The binder covers a surface made mostly of loops, with a few adjoining strand residues, on a carboxypeptidase regulatory-like domain-containing protein from Acidobacteriota. Prolines and alanines provide nonpolar patches among lysines and arginines. All structures and binding effects here are computed rather than measured, and may be mistaken.

Target sequence: MRKTGARLAPGSILFCLLLASSLGAGPRQAAEPAVIAGTVFQEPGFALPRAEVTLTTTTPPEGAKSPKVQKTLTNSRGEYFFRVPPLKAGYLLTARAAGFIAERRPAATSGGPERVDVYITLKPELQKGKEK

Starting binder: MKEYRKLSAEEKERLMDALFIIIYYELDEENEAEEAQKYIKEIEEDFNISEALATKLMARALRRNGLVDDNEEKAKEELKKEYGIDVDFDAED

This is the structural model for those sequences.
């Protein structure tokens, strides 16, 4: 049954996408996504290209069913970004590169379109096996 | 009923982002094709656009994010196979 107000059912990401207009009271339009982005560095502070960054959802946004894991490689300046729903949610970033200790960083969105910047620095690892 | 809304370039961009997010966050792994078709239908109704335009925007969003082949003919084939969706890249905006 379709009623006034296009999609008012809670628990749908489309519901969130119809609630906001960044340009005021304009016609119905899709809301801007939130962005989780940043740079991966290697010690002592140089950008780390081609690092793998994985975004895992730890606290799903309202209405998400089975959020997929997103993965990307950093560009030549060590940069990465992910598009995410403009809803309150919690995420975990994991950065990996050969020869470095993997690093994990939480990120959270507050609801609405936003950019969350997370910078990750990897430390070189020289161990051949784990020592106790 | 056949008076579809004309979308601006900005509105198309945002809808493409929404379609990408839906694929990553709203689809049930067990019923991806059926769920994708359901969301396409909801977008047609909510934005008052044609199915042809909605599916074209989905295809463009997936292509630019590397989820289907950049070649349009191969992308059409992949979308039909994976989601049961026929795409017309020549559809009117």
């Amino acid at each position: 049954m379709r009623k006034t107000g296009a999609r008012l059912a809670p628990g749908s990401i489309l519901f969130c996408l119809l609630l906001a207009s960044s340009l005021g009271a304009g016609p119905r339009q899709a809301a801007e996504p939130a962005v989780i982005a940043g740079t991966v560095f290697q010690e002592p502070g140089f950008a780390l290209p081609r690092a793998e960054v994985t975004l895992t959802t730890t606290t799903p946004p309202e209405g998400a069913k089975s959020p997929k894991v997103q993965k990307t490689l950093t560009n030549s300046r060590g940069e990465y970004f992910f598009r995410v729903p403009p809803l309150k949610a919690g995420y975990l970033l994991t950065a990996r590169a050969a020869g470095f200790i993997a690093e994990r960083r939480p990120a959270a969105t507050s609801g609405g379109p936003e950019r969350v910047d997370v910078y990750i620095t990897l430390k070189p690892e020289l161990q051949k096996g784990k020592e106790k | 009923m056949k008076e579809y809304r004309k979308l601006s370039a900005e509105e198309k961009e945002r809808l493409m982002d929404a379609l990408f997010i839906i694929i990553y966050y709203e689809l049930d792994e067990e019923n991806e094709a059926e769920e994708a078709q359901k969301y396409i239908k909801e977008i047609e109704e909510d934005f008052n656009i044609s199915e042809a335009l909605a599916t074209k925007l989905m295809a463009r969003a997936l292509r630019r994010n590397g989820l289907v082949d950049d070649n349009e003919e191969k992308a059409k084939e992949e979308l039909k196979k994976e989601y049961g969706i026929d795409v017309d890249f020549d559809a009117e905006d």

At the outset, the binder's first helix lays Phe20, Ile21, Tyr24 and Tyr25 across target Lys65 to Gln70 and Arg83 to Pro85. Acidic side chains on its second helix pair with target Arg7, Lys65 and Lys68.

## Round 1: Arg14Asn

Arg14Asn is disfavored by the calculation, and the starting design remains the running best. In the binder's first helix, Arg14 rests against target Ala30 and Glu32. Asparagine is shorter and uncharged, so it may not reach them, but the variant cannot be placed reliably enough to tell.

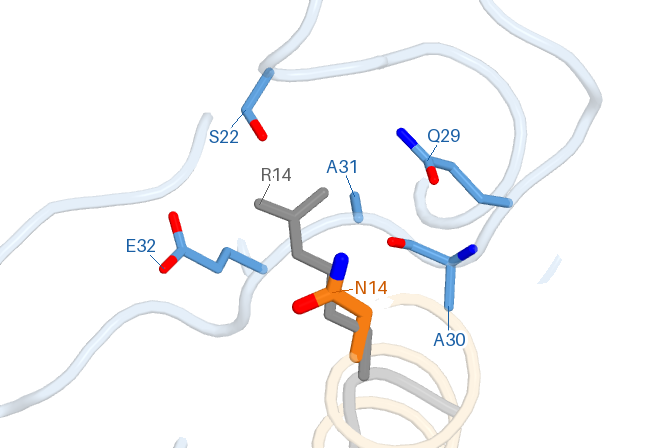
Arg14Asn overlaid on the earlier pose, with the old side chain gray, the new one orange, and target residues including Gln29, Ala30 and Glu32 blue. Throughout, dashed lines are the polar contacts of just the one model drawn; the text goes by what most predictions agree on, which may be fewer bonds.

## Round 2: Glu35Trp

With Glu35Trp, the design is predicted to bind worse, and the substitution is dropped. Glu35, in the binder's second helix, forms a salt bridge with target Lys65. A bulky, neutral indole cannot supply that charge pairing, although the uncertain pose leaves its contacts unknown.

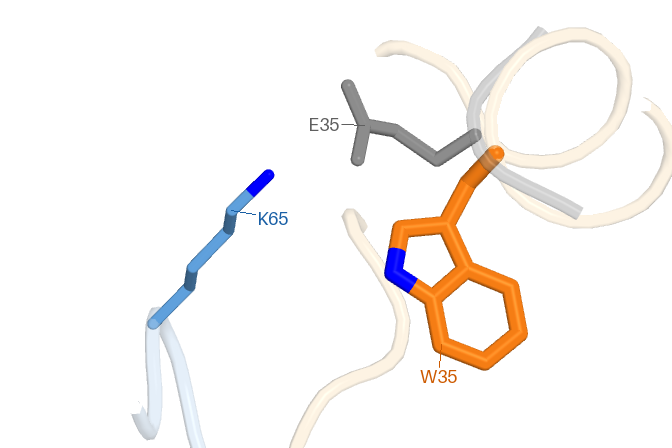
Glu35Trp superimposed on the earlier pose beside target Lys65.

## Round 3: Glu35Gln

Glu35Gln makes the modelled interface deteriorate, so glutamate stays. Glutamine is nearly the same size but has no charge to offer target Lys65, and again no dependable pose emerges. Together, the two substitutions suggest that lost charge, more than added bulk, is the problem in the starting design.

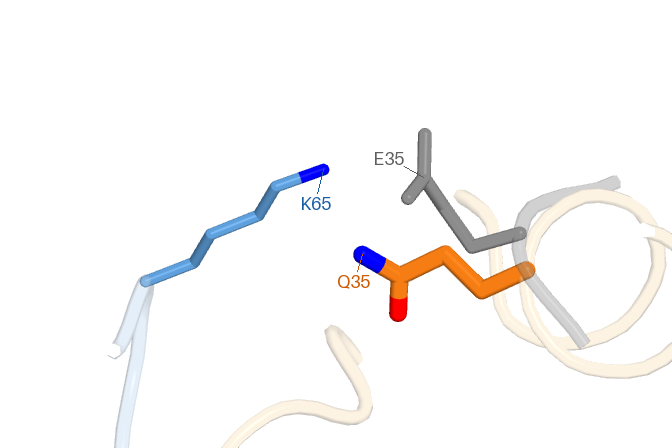
Glu35Gln superimposed on the earlier pose beside target Lys65.

## Round 4: Glu44Ala

Glu44Ala is favored by the calculation and becomes the running best. Neither side chain at this second-helix position keeps contact with the target. Elsewhere, binder Ile21, Tyr25 and Leu67 pick up target Ile13, Pro61 and Lys68, respectively, while binder Arg5, Arg14 and Asp17 give up contacts. The benefit is presumably indirect, perhaps reflecting alanine's preference for helices.

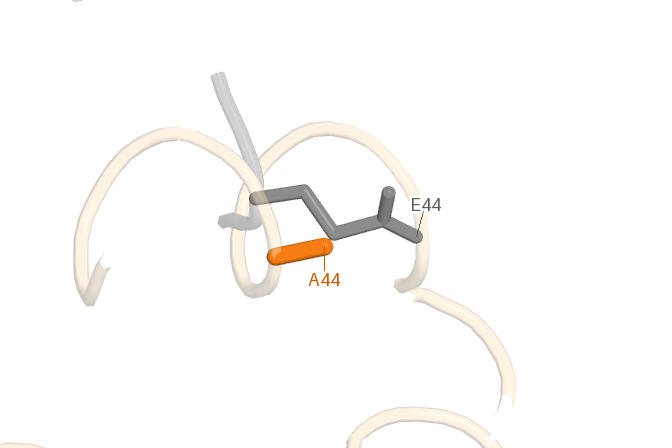
Glu44Ala, with no target residue near enough to draw.

## Round 5: Glu26Phe

The modelled interface improves greatly with Glu26Phe, which is carried forward. In the loop after the binder's first helix, Glu26 hydrogen-bonds to target Ser12 and the backbone of Ile13 and Leu14. Phenylalanine instead lies against target Ile13, Gly63, Ala64 and Pro85, a largely nonpolar patch that plausibly suits a ring better than a carboxylate. The binder also moves, bringing its Tyr25 against target Tyr91 and its Arg14 into a salt bridge with target Glu32.

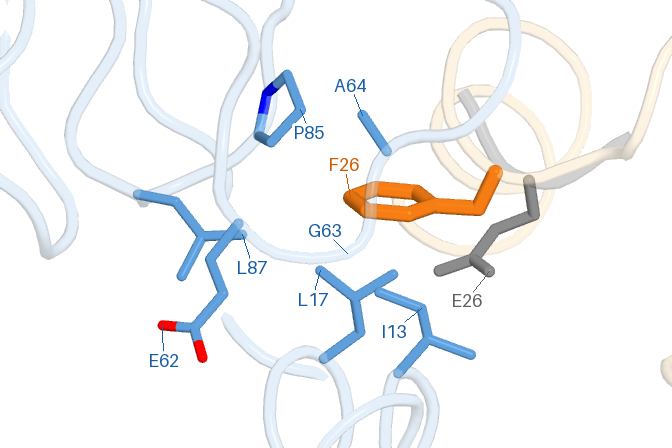
Glu26Phe among target residues including Ile13, Gly63, Ala64 and Pro85.

## Round 6: Asp46Ala

Adding Asp46Ala gives a design predicted to bind better, and this is the new running best. Asp46, in the second helix, leans on target Arg28, whereas alanine has no lasting partner. The binder resettles, with its Phe20 against target Val84 and Pro85 and its Asp17 against target Ala31. Salt bridges to target Glu32 and Arg83 are lost, so the new nonpolar packing may outweigh them.

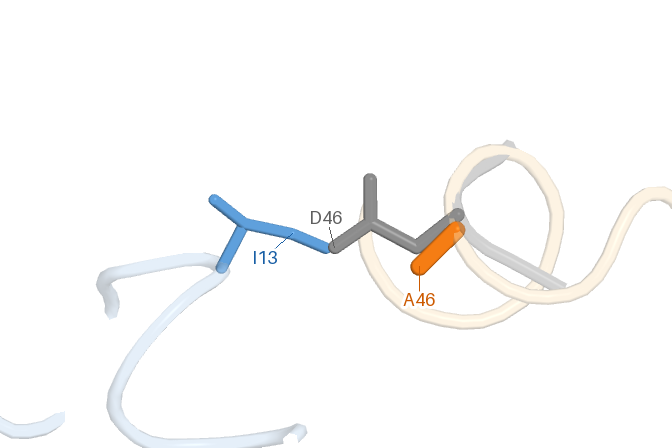
Asp46Ala near target Ile13, with the old binder overlaid on the new pose.

## Round 7: Asp17Thr

The calculation strongly disfavors Asp17Thr, and it is not kept. Threonine preserves this first-helix position's contact with target Ala31 and adds Pro86, while binder Tyr83 loses its hydrogen bond to target Lys68. A beta-branched residue may sit poorly in the helix, but the contacts hardly explain so large a decline.

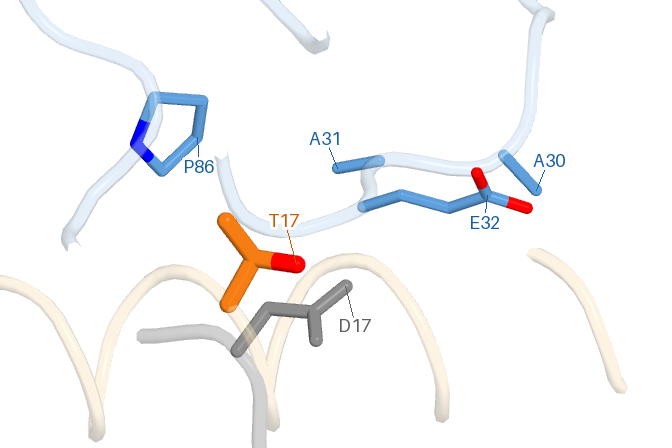
Asp17Thr with target Ala30, Ala31, Glu32 and Pro86.

## Round 8: Leu27Val

The Leu27Val variant is predicted to bind worse and is set aside. The backbone of binder Leu27 hydrogen-bonds to that of target Ser66, joining loop to loop. Valine only grazes target Lys65 and Ser66, and the binder shifts, taking its Phe20 off target Val84 and Pro85. Although the lost bond belongs to the main chain, the side chain may help position it.

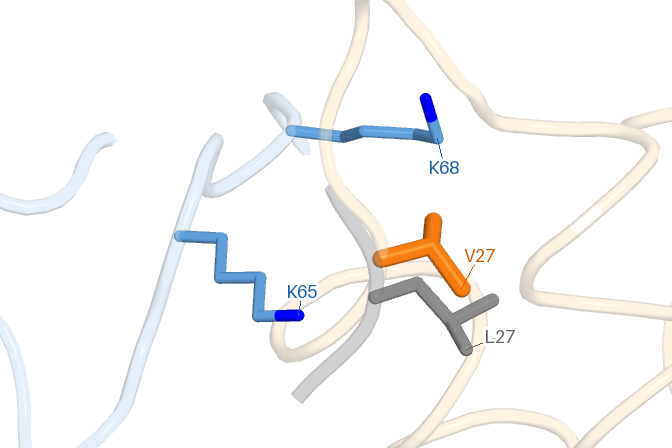
Leu27Val near target Lys65 and Lys68.

## Round 9: Phe20Tyr

With Phe20Tyr the modelled interface deteriorates, leaving the running best unchanged. From the first helix, phenylalanine covers target Arg83, Val84 and Pro85. Tyrosine instead contacts and hydrogen-bonds to target Gln70 in an altered pose, and binder Tyr24 loses both its own bond to that glutamine and its contact with target Pro85. The added hydroxyl seems to find a polar partner at the expense of existing packing.

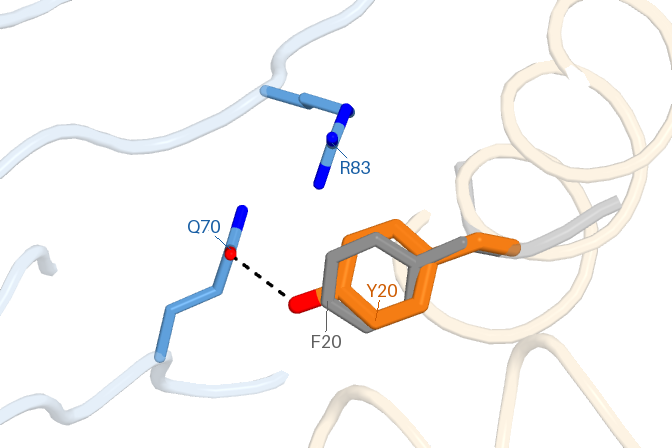
Phe20Tyr with target Gln70 and Arg83, the old binder overlaid on the new pose.

## Round 10: Leu67Tyr

Leu67Tyr is strongly disfavored by the calculation and is discarded. This binder loop residue touches target Gln70, and tyrosine extends to Lys68 as well. Meanwhile, binder Tyr24 loses its packing against that lysine, and the links from binder Leu27 to target Ser66 and binder Glu35 to target Lys65 disappear. The larger ring may be crowding the target loop.

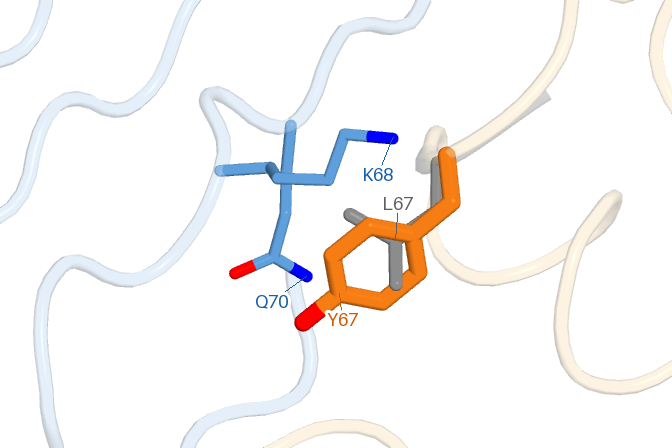
Leu67Tyr with target Lys68 and Gln70, the old binder overlaid on the new pose.

## Round 11: Asp28Gln

Predicted binding is much worse with Asp28Gln, so aspartate remains. In the binder loop, Asp28 merely brushes target Lys65 and Ser66. Glutamine settles against that lysine, but binder Phe20 parts from target Val84 and Pro85. The aspartate may shape the loop or contribute useful negative charge despite making little direct contact.

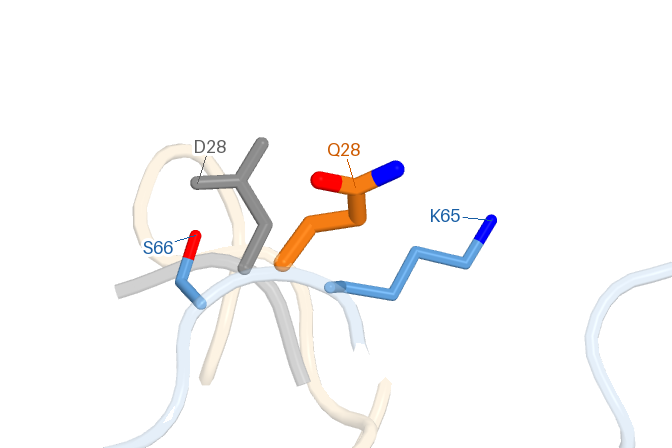
Asp28Gln beside target Lys65 and Ser66.

## Round 12: Tyr39Leu

Tyr39Leu leaves predicted binding about the same, and the running best keeps tyrosine. The second-helix ring touches target Gly11, while leucine finds no consistent partner. Binder Tyr25 gains target Thr57, and binder Glu35 loses its salt bridge to target Lys65. Either these changes offset each other, or the lost contacts matter little here.

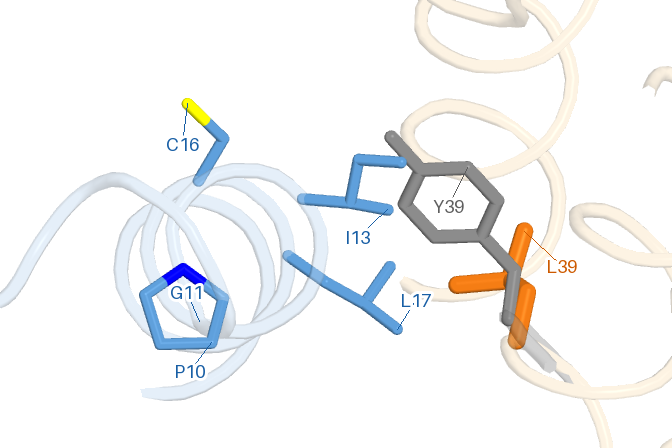
Tyr39Leu near target residues including Pro10, Gly11 and Ile13.

## Round 13: Leu27Ser

The modelled interface deteriorates sharply with Leu27Ser, which is not retained. Serine loses the backbone bond to target Ser66 and makes only glancing contact with Lys65. As with valine, the binder moves and its Phe20 leaves target Val84 and Pro85. A small polar side chain may give this loop too little support.

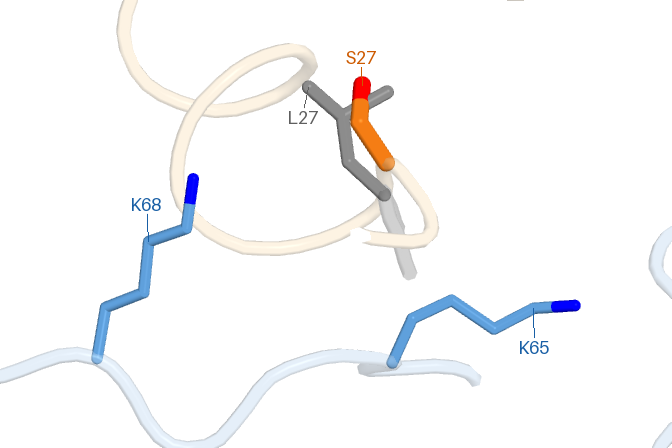
Leu27Ser near target Lys65 and Lys68.

## Round 14: Leu27Tyr

The design carrying Leu27Tyr is predicted to bind far worse, and leucine stays. Here the backbone bond to target Ser66 survives, so its loss cannot explain every result at this position. Binder Glu35 loses its bridge to target Lys65, but that also happens with Tyr39Leu at no evident cost. Leucine's particular size and shape appear to matter in a way the contacts do not reveal.

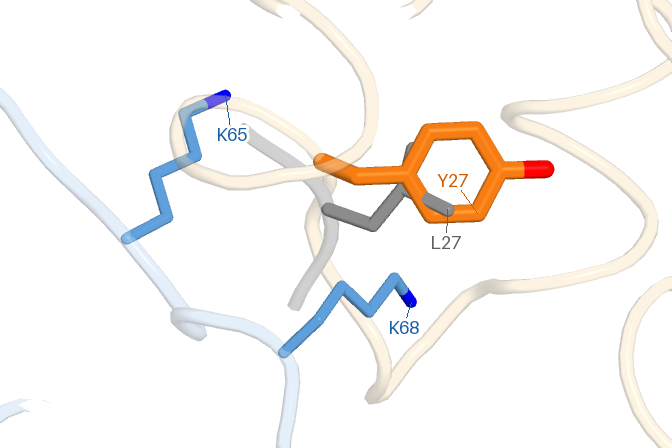
Leu27Tyr near target Lys65 and Lys68.

## Round 15: Glu29Arg

Glu29Arg is heavily disfavored by the calculation and goes no further. This binder loop position still touches target Ser66, but its backbone hydrogen bond to that serine is gone. The pose changes, again separating binder Phe20 from target Val84 and Pro85. Reversing the charge beside a lysine-bearing target loop is a plausible cause.

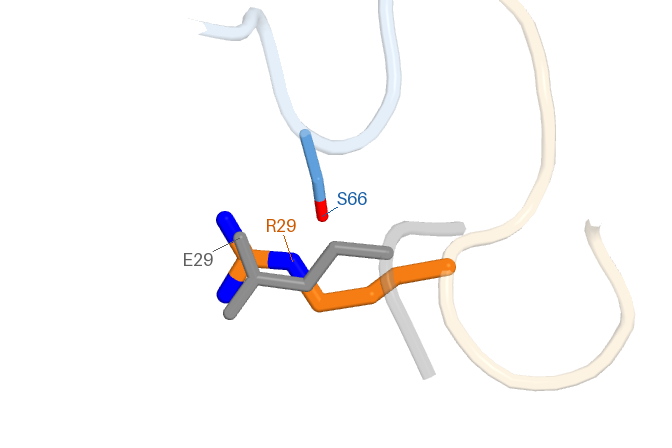
Glu29Arg beside target Ser66.

## Round 16: Glu32Arg

The calculation is essentially indifferent to Glu32Arg, so the running best stands. In the second helix, binder Glu32 forms a salt bridge with target Lys68. Arginine puts a positive charge near that lysine but hydrogen-bonds to the backbone of target Ser66, while binder Glu82 takes over the salt bridge. These new interactions probably compensate for the reversal.

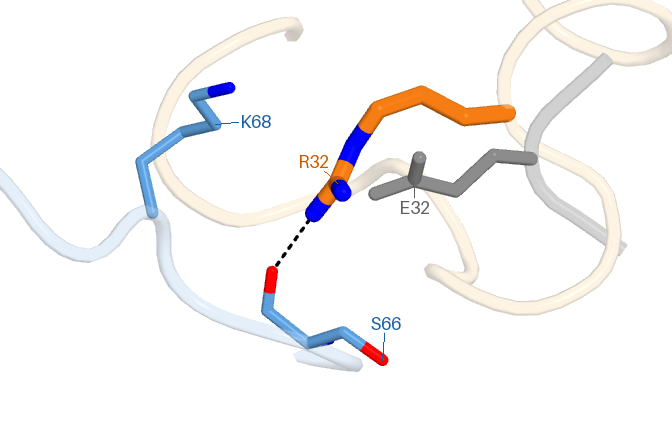
Binder Glu32Arg with target Ser66 and Lys68.

## Round 17: Ile22Phe

Ile22Phe causes a large deterioration in the modelled interface and is left out. The first-helix isoleucine has no persistent target contact in the running best, whereas phenylalanine reaches target Ile13. The binder shifts, its Phe20 losing target Val84 and Pro85 and its Asp17 trading target Ala31 for Pro33 and Arg83. The extra bulk seems to gain a local contact by displacing the helix.

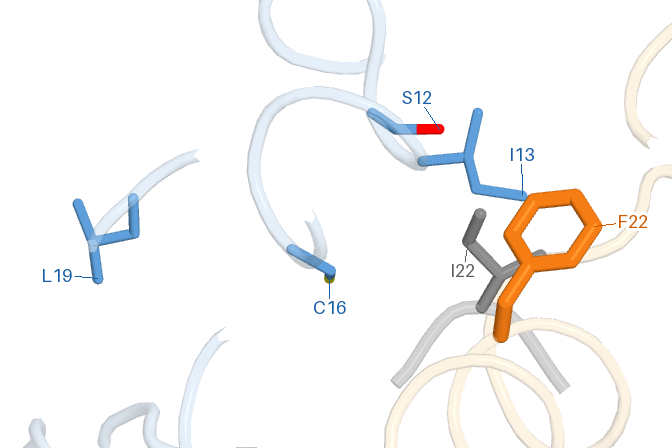
Ile22Phe among target Ser12, Ile13, Cys16 and Leu19.

## What the target asks of a binder

The best design overall is Glu26Phe/Glu44Ala/Asp46Ala. It is predicted to bind far better than the start, and its interface is modelled with confidence.

Final binder: MKEYRKLSAEEKERLMDALFIIIYYFLDEENEAEEAQKYIKEIAEAFNISEALATKLMARALRRNGLVDDNEEKAKEELKKEYGIDVDFDAED

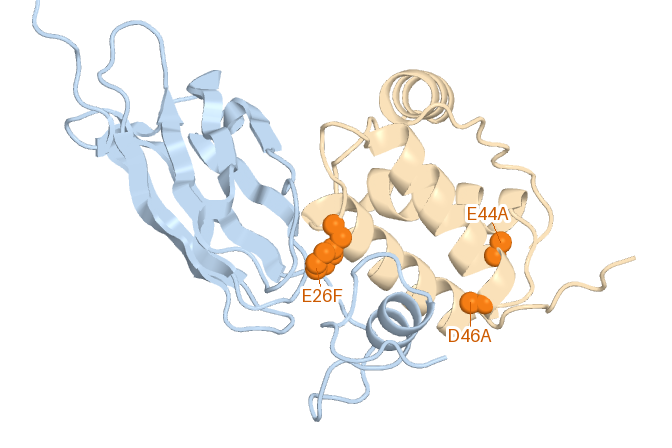
The whole final complex, with the target pale blue, the binder pale orange and the Glu26Phe/Glu44Ala/Asp46Ala side chains as orange spheres.

The predictions favor a cluster of aromatic and aliphatic side chains around the end of the binder's first helix. Binder Phe20 and Ile21 meet target Pro85, with phenylalanine preferred to tyrosine at position 20. Binder Tyr24 engages target Lys68 and Gln70, while binder Tyr25 sits among prolines and hydrogen-bonds to target Tyr91, though neither binder tyrosine is tested by substitution. At binder position 26, phenylalanine against target Gly63 and Ala64 is much preferred to glutamate.

They also favor preserving the binder loop that pairs with target Ser66, with leucine at 27 and acidic residues at 28 and 29. In the second helix, alanine is preferred to the original acids at 44 and 46, and positions 32 and 39 tolerate the changes tried. Binder Arg14 and Glu35 are preferred to their replacements, at least in the starting design.

The changes to avoid, by these predictions, are threonine at binder position 17, the larger rings tried at 22, 27 and 67, and arginine at 29. Several disfavored variants gain a local contact while pulling binder Phe20 off target Val84 and Pro85 or loosening the paired loops, so any new contact needs weighing against what it displaces.